A lone tyrosine on a β-strand is the only aromatic residue at this site on the target, an archaeal Roadblock/LAMTOR2 domain-containing protein. The binder is a nanobody of 124 residues. Every structure and binding effect described here is inferred by computation, and none has been measured.

Target sequence: MIEAALRTLTSTEEVQTVHFLEKDGFVIYAHGEEPVEEATTNMTRWQTLIETAEEKAMITLVMEHGYVILHPVGTRMLVVKCNRMANLGAIRTAIREVHWPA

Starting nanobody: EVQLVESGGGLVQPGGSLRLSCAASGFTISSYAMSWVRQAPGKGLEWIGRIRSSGSTGYNPSLKSLVTISRDNSKNTLYLQMNSLRAEDTATYYCAKILVKDDGDFPIYIIDYWGQGTTVTVSS

Predicted starting complex, target first:
């Protein structure tokens, strides 16, 4: 049911990829055109960035061509990549409102 | 729990002024550099300015004459004063803790915490 829980995000035009990853880099869910091996390779970088955050809360990387939102969920991580035009308020709200399956 | 809650947005006439507030809980804002950012509909995120733990400020040059950032440490609250508002200032405004990258690299700005935002609409 993870696909249904993430449908608001994956149906948003400005969202390029959605990945949900285990701590060890195993891909639980993938949406978008980014190769799985690139997502797995970036996982160590994402974990390092989350570990530098004080509350380990949702963090947003503002890059030249878009945004990457990192959201820890227990020992797992949601990674949302979106283009520059994405409504960040709406995307952040959608992430917070995900009902995670048990 | 760390929270940042923006308020003070609303409908305002062109040429008007507005002061936005950002109430912080779960941490002491005077211990960190704090920023204001905004996003207009259909546009990218725009950095407005920052107040450092020292109290010194820095601003986006295109907005410097229109905005002032201040804080009240006894209320753990950050403020954004905006003057001479124009239609292009219509946006959702957020306060945030942001790491600012230097200008020599492909920039990555890291937003550590930010609020849900407060919406300002400038319309006659």
């Amino acid at each position: 049911m993870i696909e249904a829980a993430l449908r608001t995000l994956t149906s948003t035009e400005e969202v390029q990829t959605v990945h949900f990853l285990e701590k060890d880099g195993f891909v639980i869910y993938a949406h978008g055109e980014e190769p799985v091996e690139e997502a797995t390779t970036n996982m160590t970088r994402w974990q390092t960035l989350i570990e530098t955050a004080e509350e380990k809360a949702m963090i947003t990387l503002v890059m030249e061509h878009g945004y990457v939102i990192l959201h820890p969920v227990g020992t797992r991580m949601l990674v949302v990549k979106c283009n520059r035009m994405a409504n960040l308020g709406a995307i952040r709200t959608a992430i917070r409102e995900v009902h995670w399956p048990a | 729990e760390v929270q940042l809650v923006e308020s003070g947005g609303g409908l305002v006439q062109p040429g008007g002024s507005l002061r936005l507030s950002c109430a912080a809980s779960g941490f002491t804002i005077s211990s960190y550099a704090m920023s204001w950012v905004r996003q207009a509909p259909g546009k990218g995120l725009e950095w407005i300015g920052r107040i450092r733990s020292s109290g010194s400020t820095g601003y986006n040059p295109s907005l410097k004459s229109l905005v002032t950032i201040s804080r009240d440490n006894s209320k753990n609250t950050l403020y954004l004063q905006m003057n001479s508002l124009r239609a292009e200032d219509t946006a959702t405004y957020y306060c945030a803790k942001i790491l600012v990258k230097d200008d020599g690299d492909f920039p990555i700005y890291i937003i550590d915490y930010w609020g849900q935002g407060t919406t300002v609409t400038v319309s006659s």

Numbering is sequential along each chain and follows no antibody scheme. All mutations are in the nanobody, and each mutant is made from and compared with the parent, the best design so far. The first parent is the starting nanobody, which cannot be placed reliably on the target.

## Mutant 1

Y109F, I111Q and Y113G, all in the CDR3 loop, give a poorer predicted binder. They remove a hydroxyl, make a hydrophobic side chain polar and delete an aromatic ring. Neither design has a dependable pose, so contacts cannot explain the difference.

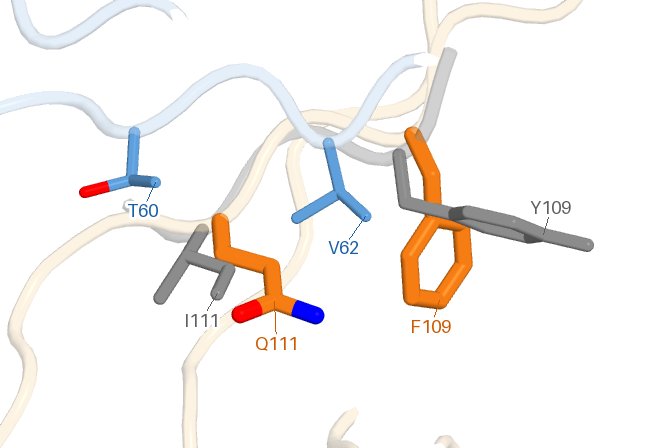
Y109F and I111Q, with old side chains in gray, new ones in orange, and target Thr60 and Val62 in blue. Dashes in these pictures mark polar contacts in a single prediction; the description keeps to bonds found in a majority of the models.

## Mutant 2

Y109G with Y113K is expected to hurt. Two CDR3 tyrosines give way to a flexible glycine and a charged lysine, and the binding mode remains unresolved.

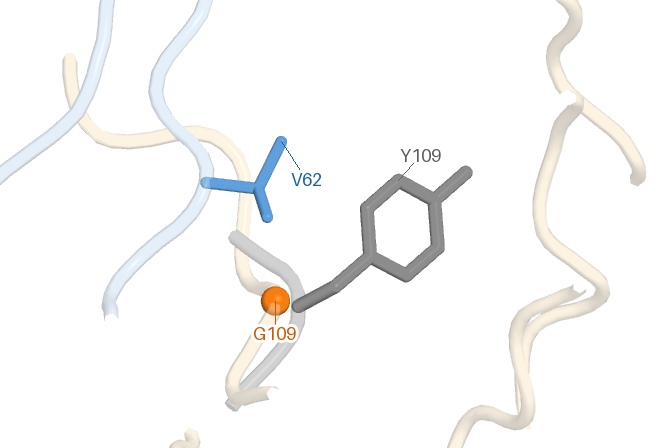
Y109G beside target Val62.

## Mutant 3

For F106Y, Y109F and I111T, the predicted effect is negative. CDR3 keeps its aromatic rings but trades a hydrophobic isoleucine for a smaller, polar threonine. There is still no reliable interface to interpret, and the starting design remains the parent.

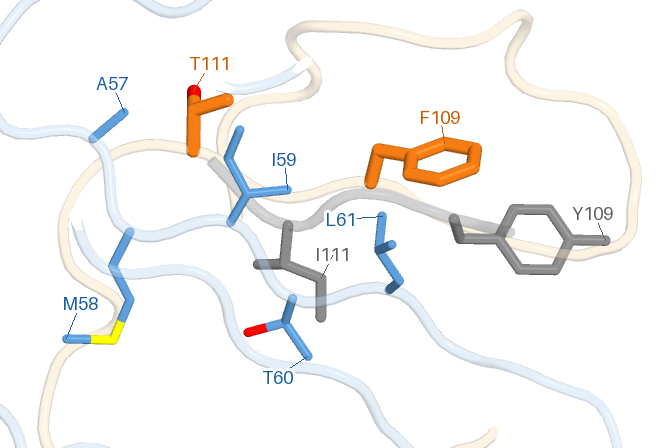
I111T and Y109F along target Ala57 to Leu61, with the old binder laid onto the new pose.

## Mutant 4

Y32N in CDR1, with I111L and D112V in CDR3, makes a far better predicted binder, which becomes the parent. A defined pose appears, in which binder Leu111 and Tyr109 form backbone-to-backbone hydrogen bonds with target Thr60 and Val62, respectively, as neighboring β-strands do. Binder Val112 rests against target Ala53, while binder Asn32 makes no consistent contact.

Replacing a carboxylate with a nonpolar group at 112 plausibly lets CDR3 settle along the target strand, since burying a charge is costly. None of the three mutations is tested alone, however.

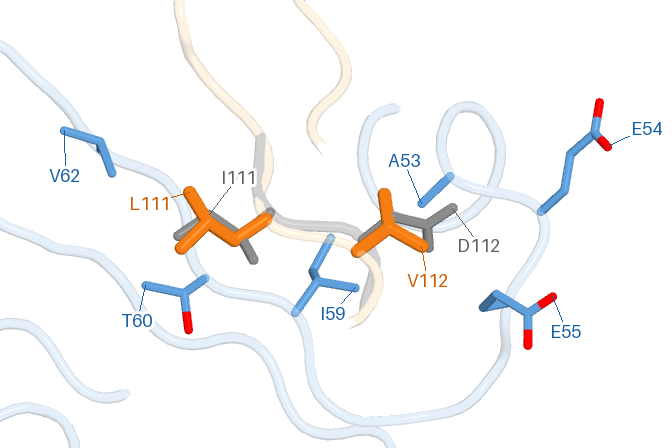
I111L and D112V among target Ala53, Glu54, Ile59 and Thr60.

## Mutant 5

Y109E alone is computed to be strongly unfavorable. The parent's Tyr109 bonds to target Val62 through its backbone, which glutamate could also do, yet the mutant loses its defined pose. The side chain therefore matters, perhaps because glutamate is costly to desolvate and less inclined to form a strand.

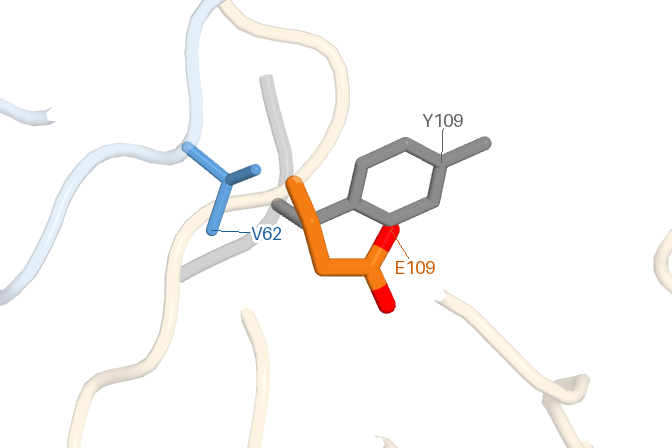
Y109E next to target Val62.

## Mutant 6

Combining S54D in CDR2 with Y109E and V112D yields a much poorer predicted binder. No trustworthy pose remains. Binder Ser54 had no steady contact to lose, whereas V112D puts a charge where valine met target Ala53. Y109E is damaging enough alone that the other two cannot be judged.

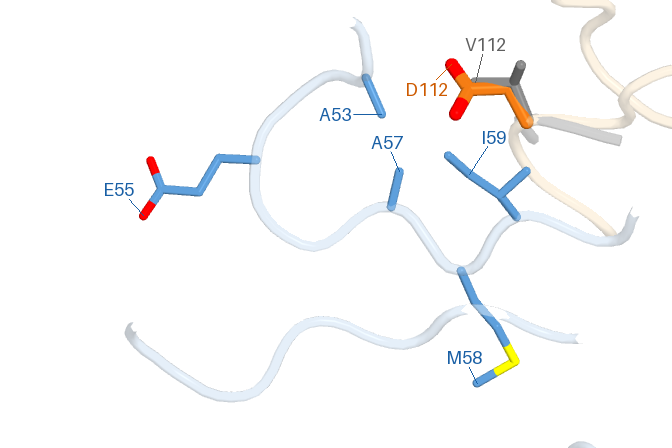
V112D with target Ala53, Glu55, Ala57 and Ile59.

## Mutant 7

Y109E paired with L111F is expected to hurt badly. Both positions supply the parent's backbone bonds to the target strand, and the mutant cannot be placed with confidence. Phenylalanine at 111 evidently does not make up for the glutamate.

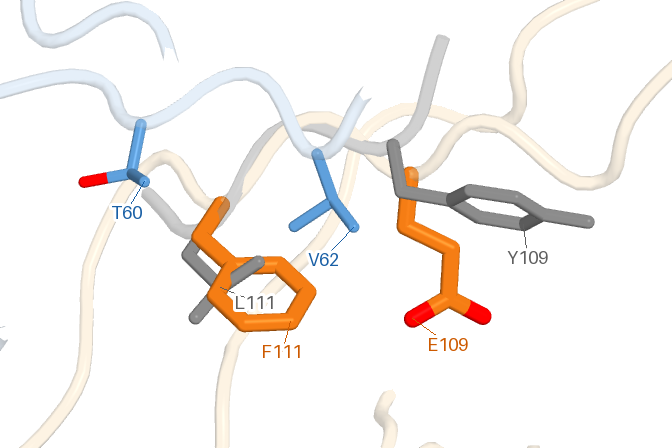
Y109E and L111F opposite target Thr60 and Val62.

## Mutant 8

The predicted effect of F106S with Y109L is positive, and both are carried forward. Binder Leu109 keeps the backbone bond to target Val62 and now also packs against it, a natural match of aliphatic groups. Binder Ser106 still touches target Met63 but gives up the phenylalanine's contact with Glu64.

The surrounding contacts shift too. Binder Pro107 meets target Leu61, binder Tyr113 reaches target Ala57, and binder Ile108 exchanges packing on target Leu61 for a backbone bond to Val62. Binder Lys101 leaves target Leu49, and binder Asp103 loses its salt bridge to target Arg45. Either mutation could be behind the net gain.

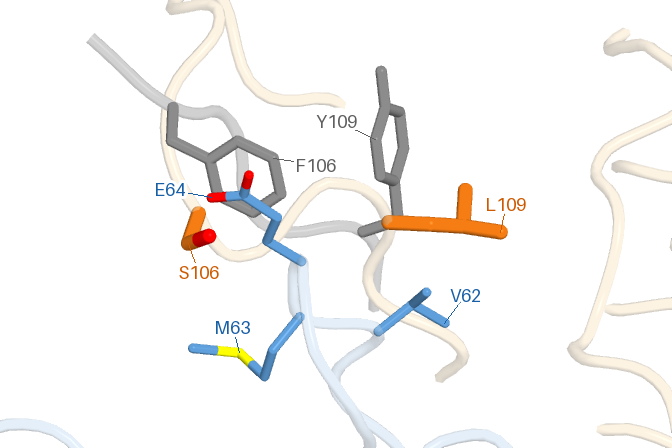
Y109L and F106S with target Val62, Met63 and Glu64.

## Mutant 9

Together, L109M, L111T and Y113K are computed to be highly unfavorable. In the parent these positions lie against target Val62, Thr60 and Ala57, respectively, but the mutant has no settled pose. More polar side chains at 111 and 113 may undermine that packing.

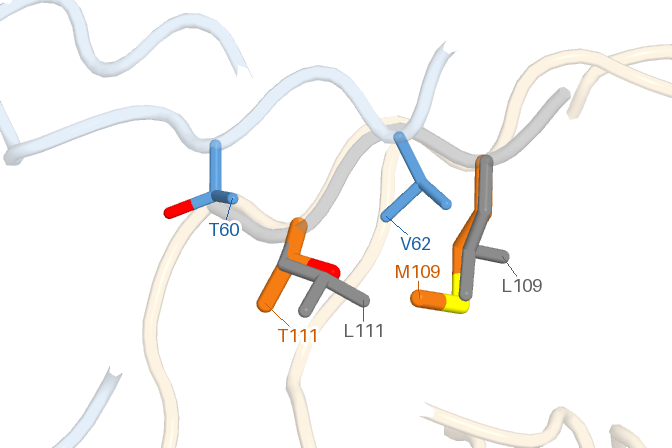
L111T and L109M near target Thr60 and Val62.

## Mutant 10

With I108L and I110Y, the nanobody is a far poorer predicted binder. Its Leu108 retains the backbone bond to target Val62, but its Tyr110 contacts target Leu49 instead of Leu61, and its Val112 loses touch with target Ala53. The ring may be too bulky for the space isoleucine fills, though I108L could share the cost.

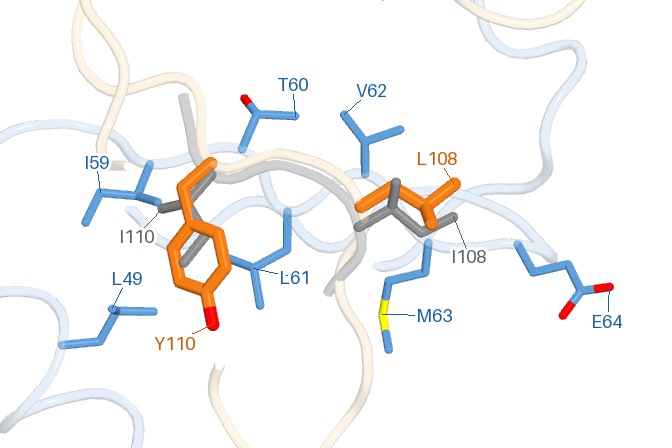
I110Y and I108L with target Leu49 and the stretch from Ile59 to Glu64.

## Mutant 11

L99I, L111D and Y113W have a strongly negative predicted effect. The pose becomes uncertain. The parent's Leu99, in CDR3, only grazes target Thr52 and Ala53, so likelier causes are the charged aspartate where leucine covered target Thr60, or the larger ring beside target Ala57.

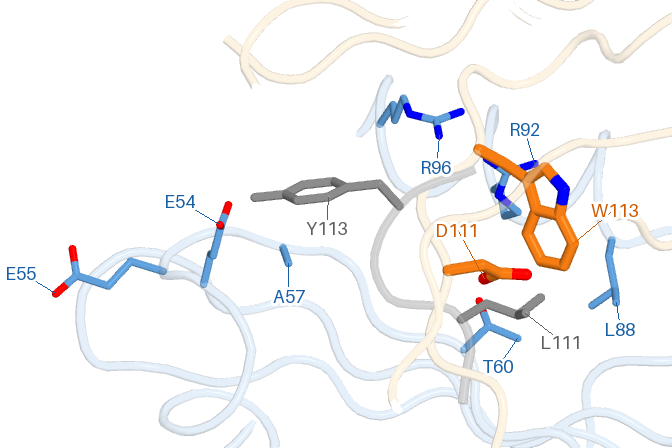
Y113W and L111D laid onto the parent's pose, near target Glu54, Ala57, Thr60, Leu88 and Arg92.

## Mutant 12

The single CDR3 mutation D102Y is expected to help, and it joins the parent. Neither the aspartate nor the tyrosine holds a steady target contact, so the benefit appears indirect, possibly through loop shape or charge. Binder Lys101 gains a hydrogen bond to the backbone of target Leu49. Binder Ile108 takes over from its neighbor Pro107 against target Leu61 and gives up its backbone bond to target Val62.

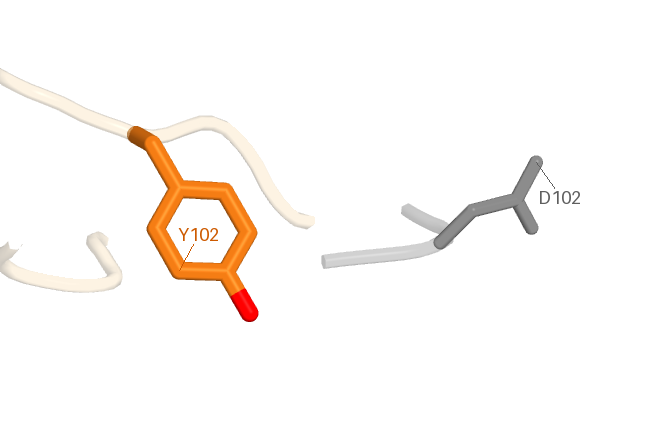
D102Y, with the old binder laid onto the new pose and no target residue close enough to draw.

## Mutant 13

I108W plus V112I is computed to be very unfavorable. Binder Ile112 preserves the contact with target Ala53, while binder Trp108 keeps target Met63 but exchanges Leu61 for Arg45. Hydrogen bonds from binder Lys101 to target Leu49 and from binder Tyr113 to target Glu54 disappear. One reading is that the bulky indole displaces the loop.

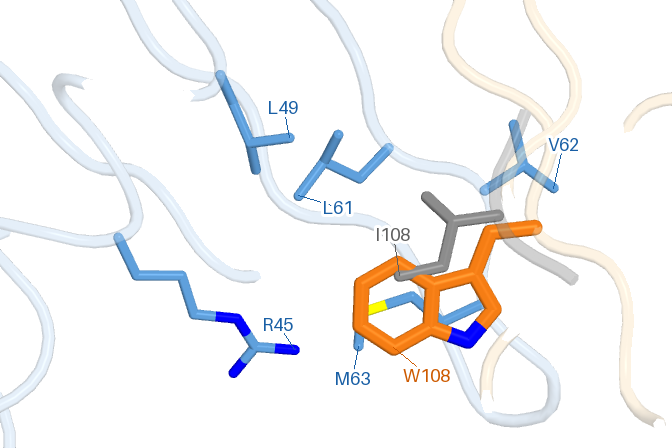
I108W among target Arg45, Leu49, Leu61 and Met63.

## Mutant 14

I108E, L109F and V112L produce a much poorer predicted binder. Binder Glu108 makes a backbone bond to target Val62 but lacks isoleucine's packing on Leu61 and Met63. Binder Phe109 keeps leucine's contacts, and binder Leu112 adds target Ile59.

Although binder Val2 also picks up target Glu55, binder Lys101 and Tyr113 again lose their hydrogen bonds. The new contacts apparently cannot offset these losses and a charge beside a hydrophobic patch.

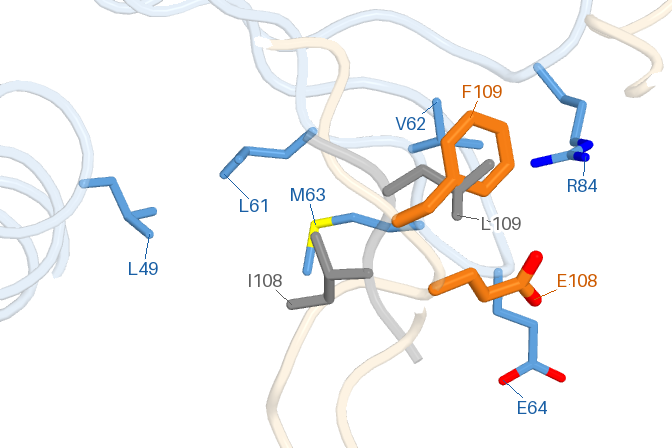
I108E and L109F with target Leu49, Leu61, Val62 and Met63.

## Mutant 15

I108T, L111N and V112F are expected to hurt severely. The model no longer settles on a pose. Polar residues replace hydrophobic ones facing target Leu61, Met63 and Thr60, and a large ring replaces the valine by target Ala53. Their separate effects are unknown.

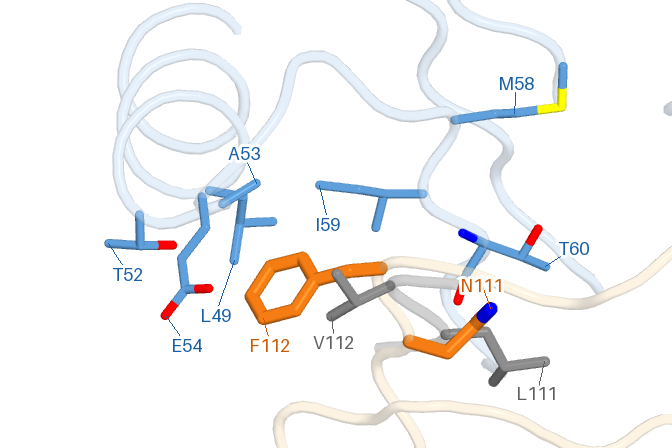
V112F and L111N near target Leu49, Ala53, Ile59 and Thr60.

## Mutant 16

For L109Q with Y113F, the predicted effect is negative. Binder Gln109 keeps both the backbone bond and the packing with target Val62. Binder Phe113 stays on target Ala57 but loses contact with Glu54, including the hydrogen bond. The missing hydroxyl is a plausible cause, though the more polar glutamine may contribute.

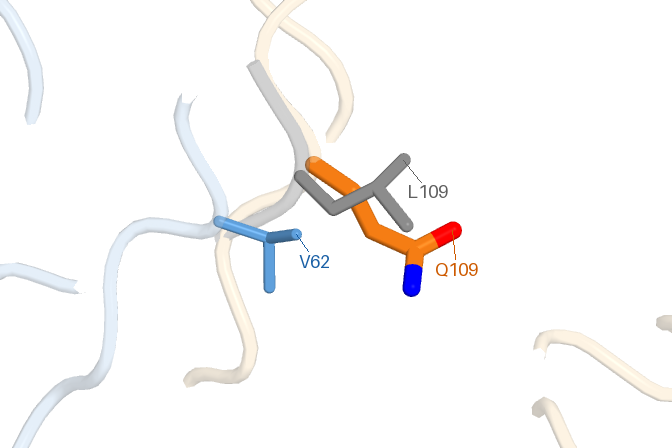
L109Q beside target Val62.

## Mutant 17

L109F, L111V and V112Y are computed to be favorable, and this mutant becomes the parent. Binder Phe109 and Val111 maintain the backbone bonds to target Val62 and Thr60, although the packing on Val62 goes. Where valine touched target Ala53, binder Tyr112 lies against target Ile50 and Ile59 and hydrogen-bonds to the Ile50 backbone. Binder Lys101 gains a salt bridge to target Glu51, and binder Ile110 reaches target Leu49.

Tyrosine seems well suited here, with a ring for the isoleucines and a hydroxyl for the backbone, but the gain belongs to the three mutations together.

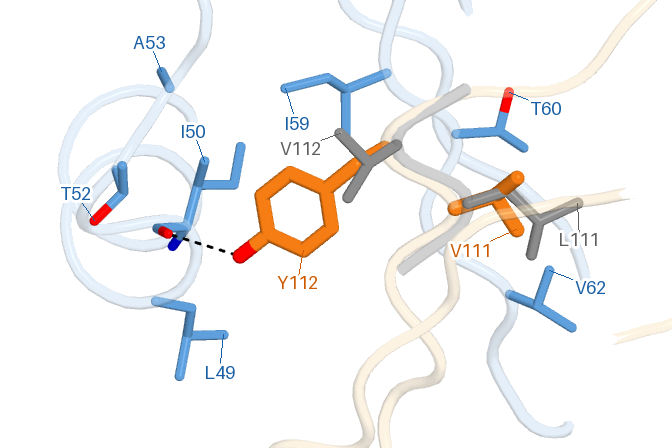
V112Y and L111V among target Ile50, Ala53, Ile59 and Thr60.

## Mutant 18

F109E, V111L and Y112D make a far poorer predicted binder. The pose changes: binder Glu109 now pairs with the backbone of target Met58 and Thr60, close to the like charge of Glu54, while binder Leu111 bonds to target Thr60 and Val62. Binder Asp112 only brushes target Val62, leaving none of the tyrosine's contacts. Backbone pairing alone does not seem to compensate for lost packing and likely charge repulsion.

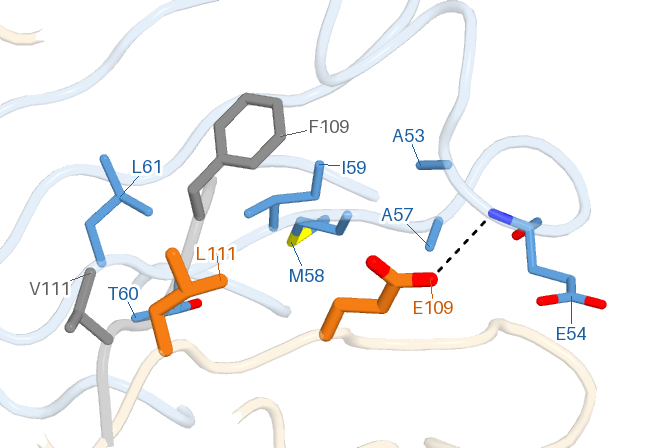
F109E and V111L with target Glu54, Met58, Thr60 and Leu61, the old binder laid onto the new pose.

## The resulting design

Mutant 17 is the best design overall, a far better predicted binder than the start, with a confidently modelled interface. Relative to the starting nanobody it carries Y32N, D102Y, F106S, Y109F, I111V and D112Y.

Final sequence: EVQLVESGGGLVQPGGSLRLSCAASGFTISSNAMSWVRQAPGKGLEWIGRIRSSGSTGYNPSLKSLVTISRDNSKNTLYLQMNSLRAEDTATYYCAKILVKYDGDSPIFIVYYWGQGTTVTVSS

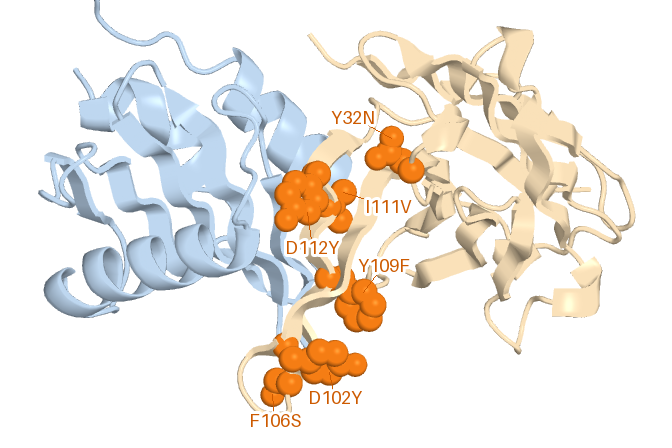
The whole final complex, with the target in pale blue, the binder in pale orange and side chains that differ from the start as orange spheres.

## What this target wants

The predictions favor a CDR3 that runs alongside the target strand, with binder positions 109 and 111 bonding to the backbone of target Val62 and Thr60. The better designs have leucine or phenylalanine at 109 and leucine or valine at 111. Isoleucines at binder 108 and 110 cover the hydrophobic patch of target Leu49, Ile50, Leu61 and Met63. Tyrosine is favored at binder 112, against target Ile50 and Ile59, and at 113, against target Glu54 and Ala57. Away from the contacts, tyrosine is preferred to aspartate at binder 102.

Around this core, binder Lys101 and Asp103 form modelled salt bridges with target Glu51 and Arg45. The framework also takes part, though no mutant tests it. Binder Leu45 meets the site's lone tyrosine, target Tyr67, and binder Trp114 packs against target Thr60, Leu88 and Arg92, while binder Gln39 and Gly115 add hydrogen bonds.

The clearest thing to avoid is glutamate at binder 109, which is computed to be strongly unfavorable even alone. On the weaker evidence of combined mutations, the predictions also disfavor aspartate at 112, polar side chains at 111, and replacing binder Ile108, Ile110 or Tyr113.